Nanobody recognition of a mycobacterial acetyltransferase

The target is a Gcn5-related N-acetyltransferase from Mycobacterium, possibly a single domain of the full protein.

Target sequence: MAGLIAAGRAWARFEHGQVIFKAEVGSQSPAVGQIQGVWVHPEWRGIGLGTAGTATLAAVIVGSGRIASLYVNSFNTVARAAYARVGFKEIGTFATVLLD

The binder is a nanobody of 124 residues, with this starting sequence: QVQLVESGGGLVQAGGSLRLSCAASRRLTDDSAYAWFRQAPGKEREFVAKIRWIDGGTTYGDSVKGRFTISRDKGKNTVYLQMDSLKPEDTAVYYCAAADIDFWNSPFGFEIYWGQGTQVTVSS

Predicted complex (target, then binder):
Amino acid sequence: MAGLIAAGRAWARFEHGQVIFKAEVGSQSPAVGQIQGVWVHPEWRGIGLGTAGTATLAAVIVGSGRIASLYVNSFNTVARAAYARVGFKEIGTFATVLLD
Amino acid sequence: QVQLVESGGGLVQAGGSLRLSCAASRRLTDDSAYAWFRQAPGKEREFVAKIRWIDGGTTYGDSVKGRFTISRDKGKNTVYLQMDSLKPEDTAVYYCAAADIDFWNSPFGFEIYWGQGTQVTVSS
Repeated sequence: MAGLIAAGRAWARFEHGQVIFKAEVGSQSPAVGQIQGVWVHPEWRGIGLGTAGTATLAAVIVGSGRIASLYVNSFNTVARAAYARVGFKEIGTFATVLLD
Repeated sequence: QVQLVESGGGLVQAGGSLRLSCAASRRLTDDSAYAWFRQAPGKEREFVAKIRWIDGGTTYGDSVKGRFTISRDKGKNTVYLQMDSLKPEDTAVYYCAAADIDFWNSPFGFEIYWGQGTQVTVSS
């Protein structure tokens, strides 16, 4: 059975009792929601679920009136490219800001 | 809504082969992926294999690597699992699953679909 849980700052997608995607929303400042702790179950990795879940959570944060931010390692070029396609703007060594 | 229909299960003697099929009711996005899982009675569901739709990239579970092959036919919207050198411990219900990227209609930007399963029984 597929499931979706959003509880406070945590977001998790279940499939048949197993968490396959999770992330958390923290605060970097009063106006910024920081996406952190993004995790995809190893069996589901390599097919874009982490990026899709992160992008969707960013849209929720922006829709609530906050700026969405996240960190990505500079060597993770696949993730950086995917976040750029969603609309994140890199600031120095940290990605930030989906502007709508 | 997408329906996945598995077929090709059955009874086979150890050392034999079976080919499972999983047909999707409509084409998923190019960013989709298909997977096979299995569950034996009293056991947790176990990952078997997955394939990325666009480039055919594959990953296998350790217990089946070298014996099972996942493939796809884009023209038929179908994924296959070729199972060779079958053992009694391969006996299980086999489930097809698909992950589709859907930013507009899914709360996580993706959706997971599951088939109802097909029984594979390997006798000694």

Both chains are numbered sequentially, without an antibody numbering scheme. The site combines strand residues R13 and E15, a turn running from E43 to I47, and a helix bearing L49, A52 and T56. The nanobody covers it with framework residues and its three variable loops, chiefly CDR3. All structures and outcomes here come from computational prediction and assessment of the interface, not from experiment. Each step is compared with the parent sequence, the best design up to that point. Residues belong to the binder unless identified as the target's.

The first step swaps G to Y at position 109 in CDR3, and the modelled interface deteriorates. The glycine hydrogen-bonds through its backbone to target T56, whereas the variant has no reliable placement. A large ring may be hard to accommodate in this version of the loop.

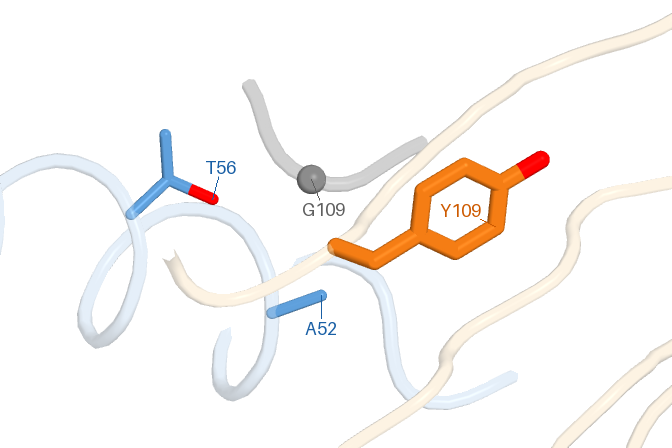
G to Y at position 109 near target A52 and T56, with the old side chain gray, the new one orange and target residues blue. The close-ups each come from a single predicted structure, whose polar contacts are dashed; some don't hold up in repeat predictions, and the text doesn't count them.

Swapping F to N at position 108, also in CDR3, is computed to be unfavorable. The phenylalanine lies against target L4, W11, A12, R13 and F21, and its backbone bonds to that of target G53. The variant cannot be docked with confidence, plausibly because a small polar amide cannot replace a ring so well surrounded.

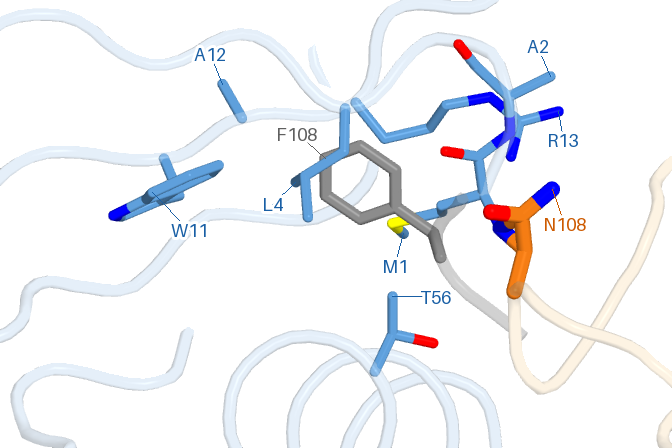
F to N at position 108, with target L4, W11, A12 and R13.

The next step pairs F to M at position 108 with F to S at position 110, and is predicted to be severely damaging. F110 ordinarily rests on target R13, I20 and L49, so both aromatic contacts in this stretch of CDR3 go at once. The binding geometry becomes uncertain, and the loss cannot be divided between the swaps.

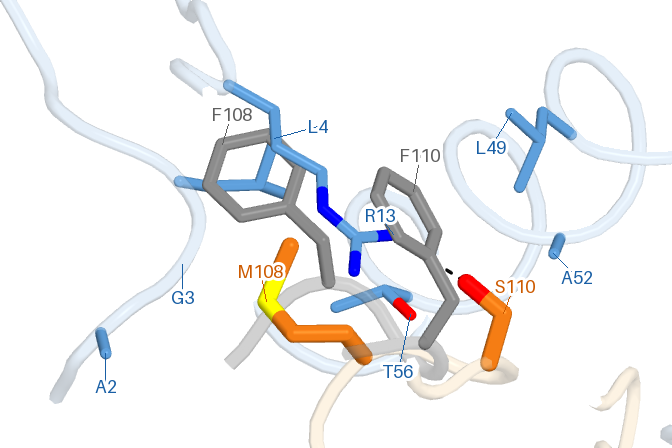
The swaps at positions 108 and 110, with target L4, R13, L49 and T56.

With A to V at position 99 and F to N at position 103, both in CDR3, the modelled interface improves. Alanine only grazes target W44, I47 and L49, while the larger valine settles against W44 and I47. N103 gives up the phenylalanine's contact with target A52 and finds no lasting partner. Nearby, I101 moves from target A52 to G48. Better hydrophobic filling at 99 is a reasonable explanation, although neither swap is tested alone. Both enter the parent sequence.

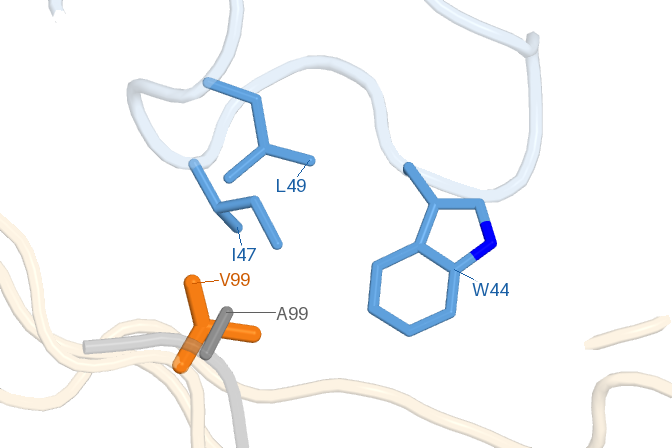
A to V at position 99, with target W44, I47 and L49.

Combining K to E at position 50 in CDR2 with V to I at position 99 is computed to be highly unfavorable. K50 hydrogen-bonds to the backbone of target E43 and R45, and the variant has no dependable pose. Glutamate cannot donate hydrogen bonds to backbone carbonyls and may be repelled by target E43. Isoleucine might also crowd the space that valine fills.

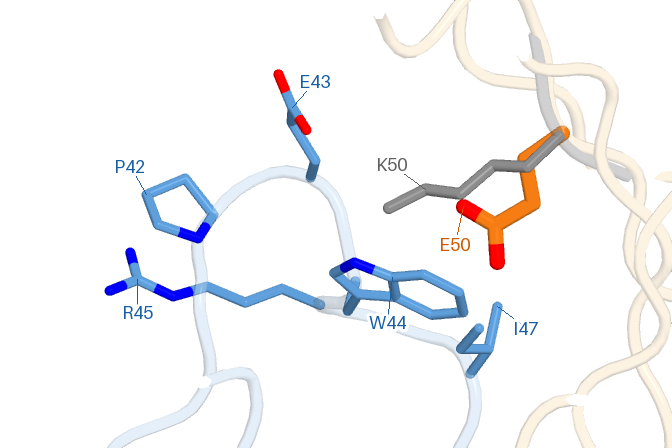
K to E at position 50, laid onto the earlier pose, with target P42 to R45 and I47.

G to Y at position 109 returns on the new parent sequence, and is predicted to be damaging. The tyrosine reaches target A2, but the glycine's backbone bond to target T56 disappears. P107 and F108 leave target L4, and F108 also leaves target A12. New contacts elsewhere, including W104 with target R85, apparently do not make up for these losses.

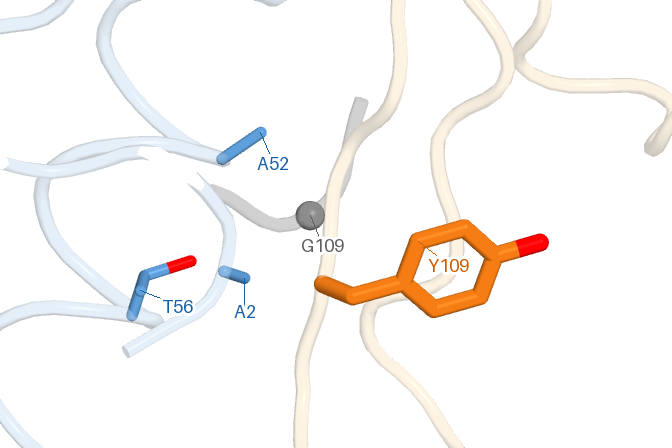
G to Y at position 109, with target A2, A52 and T56.

When K to R at position 50 accompanies E to F at position 111 in CDR3, the modelled interface deteriorates sharply. No trustworthy complex emerges. Phenylalanine cannot maintain the salt bridge from E111 to target R13, and arginine, though still positive, may fit the target's backbone turn less well than lysine. Either could be responsible.

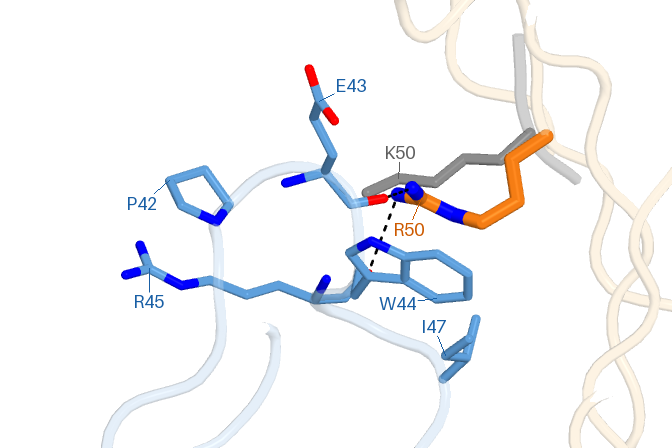
K to R at position 50, with target P42 to R45 and I47.

F to N at position 108, repeated on this parent sequence, is computed to be strongly unfavorable. Asparagine keeps a backbone bond to target T56 but loses the ring's extensive packing and the bond to target G53. The salt bridge from E111 to target R13 also breaks, although D31 in CDR1 gains one with target R85. The ring still seems to anchor the loop.

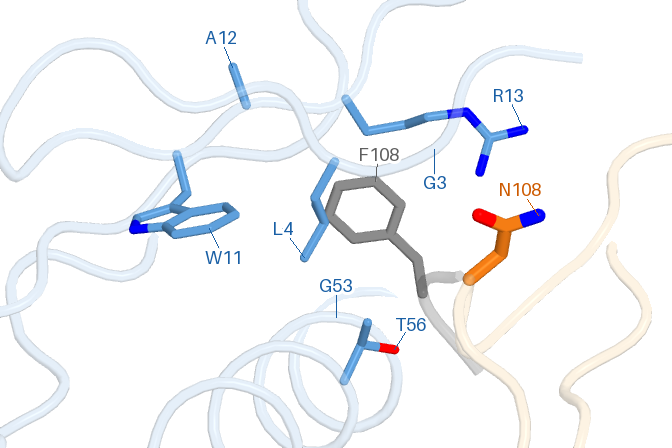
F to N at position 108, with target L4, W11, A12, R13, G53 and T56.

Swapping N to Y at position 103 together with G to Y at position 109 is predicted to be advantageous. Where asparagine had no stable partner, Y103 hydrogen-bonds to the backbone of target A52 and packs against target A52, A82 and V86. Y109 lies on target A55, T56 and V86, while F108 withdraws from target L4 and A12. Tyrosines suit such small, largely nonpolar residues, which leave room for a flat ring. Since Y109 alone is unfavorable on the same parent, the gain requires Y103, either by itself or in partnership. Both swaps are carried forward.

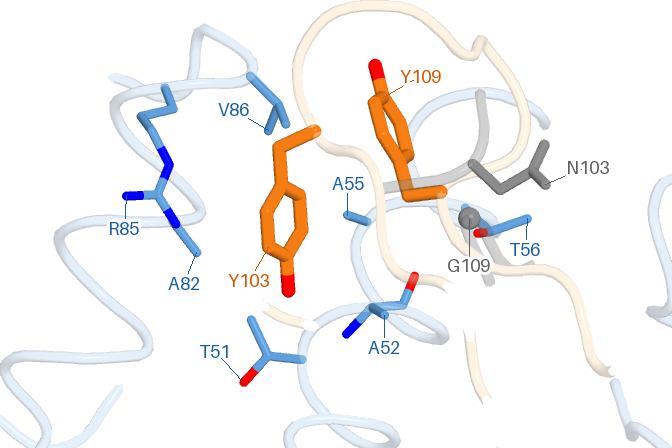
The swaps at positions 103 and 109, with the old binder laid onto the new pose beside target A52, A55, T56, A82 and V86.

A step combining D to I at position 31 with I to L at position 112 in CDR3 is predicted to be very damaging. In this parent D31 forms a salt bridge with target R85, and isoleucine offers no steady contact in its place. L112 keeps target E15 and W44 but loses R13, and R52 in CDR2 leaves target I47. Lost charge pairing and altered side-chain shape may both contribute.

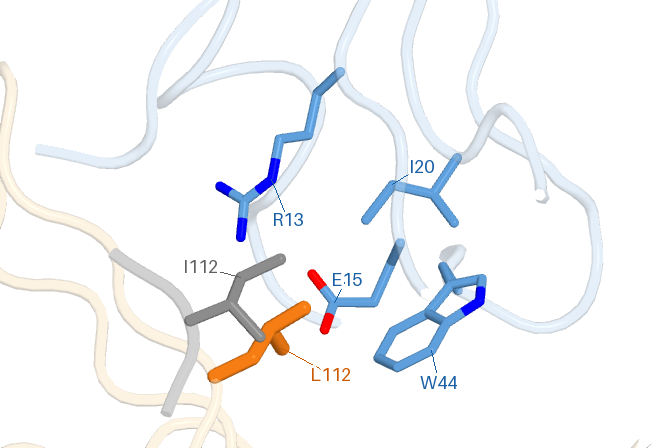
I to L at position 112, with target R13, E15, I20 and W44.

F to N at position 108 is tried on the parent sequence bearing both tyrosines, and the modelled interface improves. Here the phenylalanine touches only target A2 and T56, and asparagine retains A2. The contacts do not explain the gain, but they suggest why the earlier penalty is gone: the ring has already left its packing site, and a polar residue may suit a more exposed position. N108 is kept.

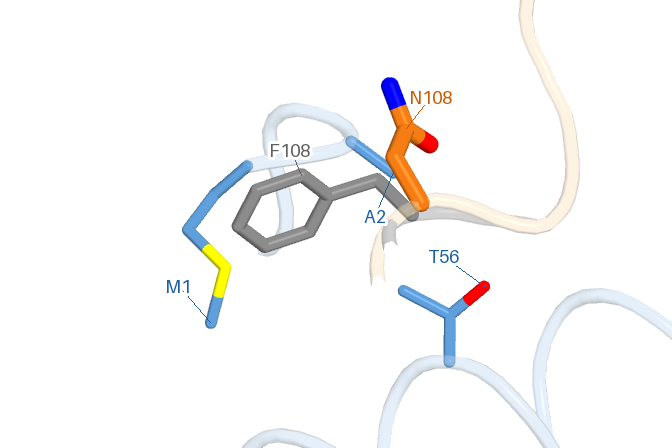
F to N at position 108, with target M1, A2 and T56.

The swap of R to I at position 52 is computed to be unfavorable. Arginine packs on target I47 and hydrogen-bonds to the backbone of target G46, and isoleucine preserves only the packing. K50 also loses a bond to the backbone of target P42. This turn appears to need hydrogen-bond donors as well as hydrophobic cover.

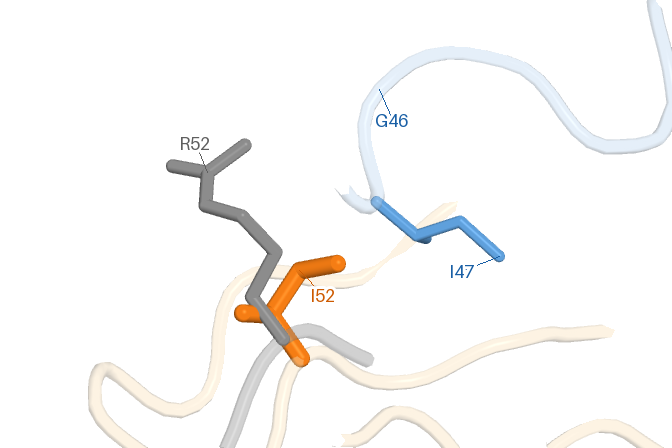
R to I at position 52, with target G46 and I47.

The modelled interface deteriorates greatly with F to V at position 110 and I to V at position 112. In the parent, F110 spans target L4, R13, L49, A52, G53 and T56, and I112 rests on target E15 and W44. The variant's placement is unreliable. Shortening both side chains probably leaves gaps in the heart of the interface.

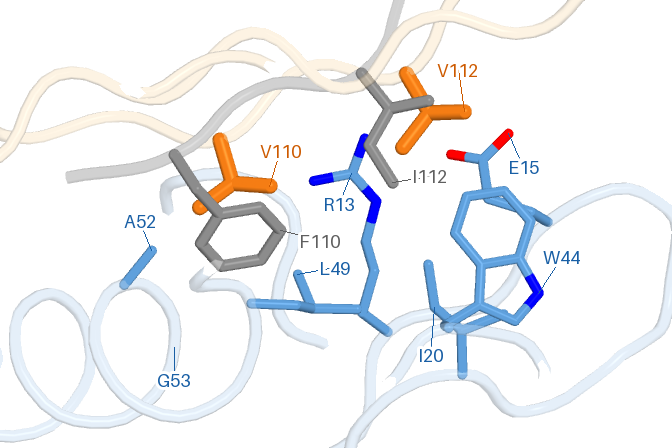
The swaps at positions 110 and 112, with target R13, E15, W44, L49 and A52.

Taken alone, D to S at position 31 is predicted to be damaging. The salt bridge to target R85 gives way to a glancing contact with target I47, and K50 loses its bond to target P42. As both serine and the earlier isoleucine remove the charge, the results suggest that an acid is useful here.

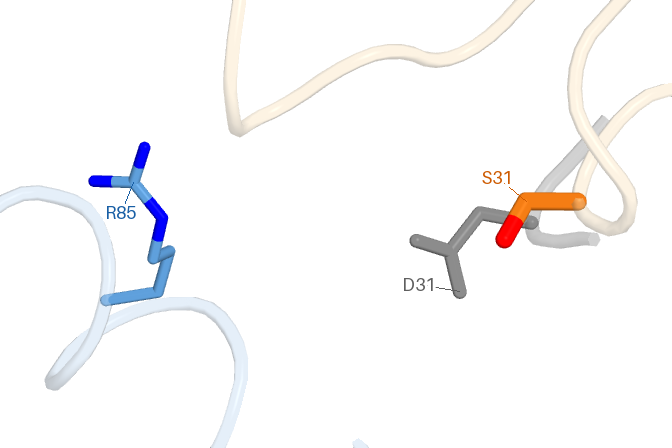
D to S at position 31, with target R85.

K to R at position 50 with R to E at position 52 is computed to be markedly unfavorable. The parent's two basic residues bond to the backbone of target P42, E43, R45 and G46 and pack on target I47, whereas the variant finds no convincing pose. Reshaping one donor and replacing the other with an acid plausibly disrupts this network.

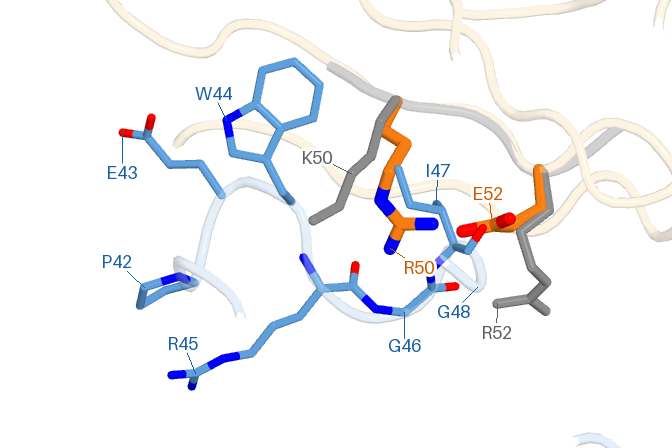
The swaps at positions 50 and 52, laid onto the earlier pose, with target P42 to G48.

Swapping A to M at position 33 in CDR1 and R to T at position 52 makes the modelled interface deteriorate substantially. Both original residues touch target I47, but neither replacement holds a contact, and the nanobody shifts on the target. The bonds from D31 to target R85 and from Y109 to target T56 are lost. Methionine may be too bulky, and threonine too short to reach target G46.

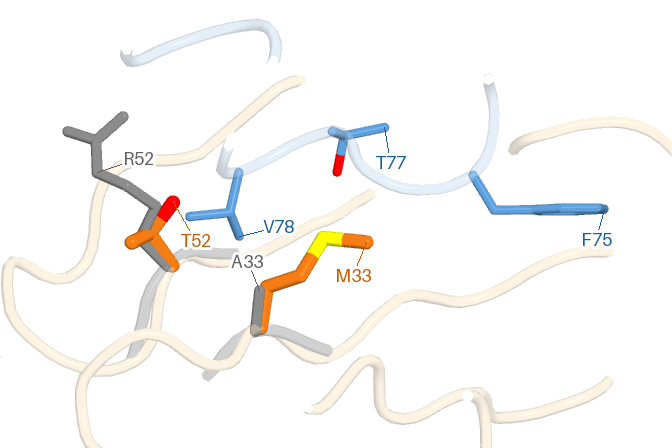
The swaps at positions 33 and 52, with the old binder laid onto the new pose beside target F75, T77 and V78.

Reverting V to A at position 99 and Y to G at position 109 is predicted to be heavily damaging. The swaps remove side chains that pack on target W44 and on target A55, T56 and V86, and no secure pose remains. Alanine and glycine served in the starting design, so the remodelled loop seems to have come to depend on one or both larger residues.

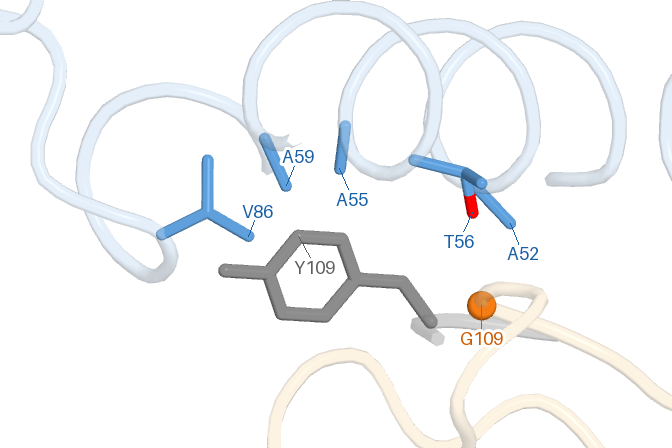
Y to G at position 109, with target A52, A55, T56, A59 and V86.

The best design overall carries V99, Y103, N108 and Y109. Its interface is confidently predicted and is computed to be far more favorable than the starting one.

Final sequence: QVQLVESGGGLVQAGGSLRLSCAASRRLTDDSAYAWFRQAPGKEREFVAKIRWIDGGTTYGDSVKGRFTISRDKGKNTVYLQMDSLKPEDTAVYYCAAVDIDYWNSPNYFEIYWGQGTQVTVSS

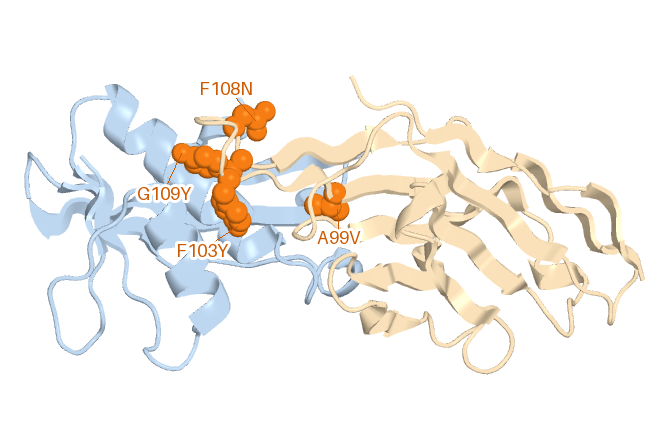
The final complex, with the target pale blue, the binder pale orange and side chains that differ from the start as orange spheres.

The predictions favor a binder that covers this target's hydrophobic surface with CDR3: valine at 99 against target W44, phenylalanine at 110 between target R13 and the helix, isoleucine at 112, and tyrosines at 103 and 109 together around target V86. Framework residues F37 and W114, never varied, also enclose target W44. Around this core, the models favor the long donors K50 and R52 facing the target's backbone turn, a small residue at 33, and acids at 31 and 111 opposite target R85 and R13, although the evidence for 33, 50, 99 and 110 to 112 comes only from paired swaps.

The predictions argue against shrinking the hydrophobic core, placing acids beside the turn or removing either salt bridge. Positions 108 and 109 depend on their surroundings: tyrosine at 109 is favored only alongside Y103, and asparagine at 108 only once both tyrosines are present and the phenylalanine has left its original packing site.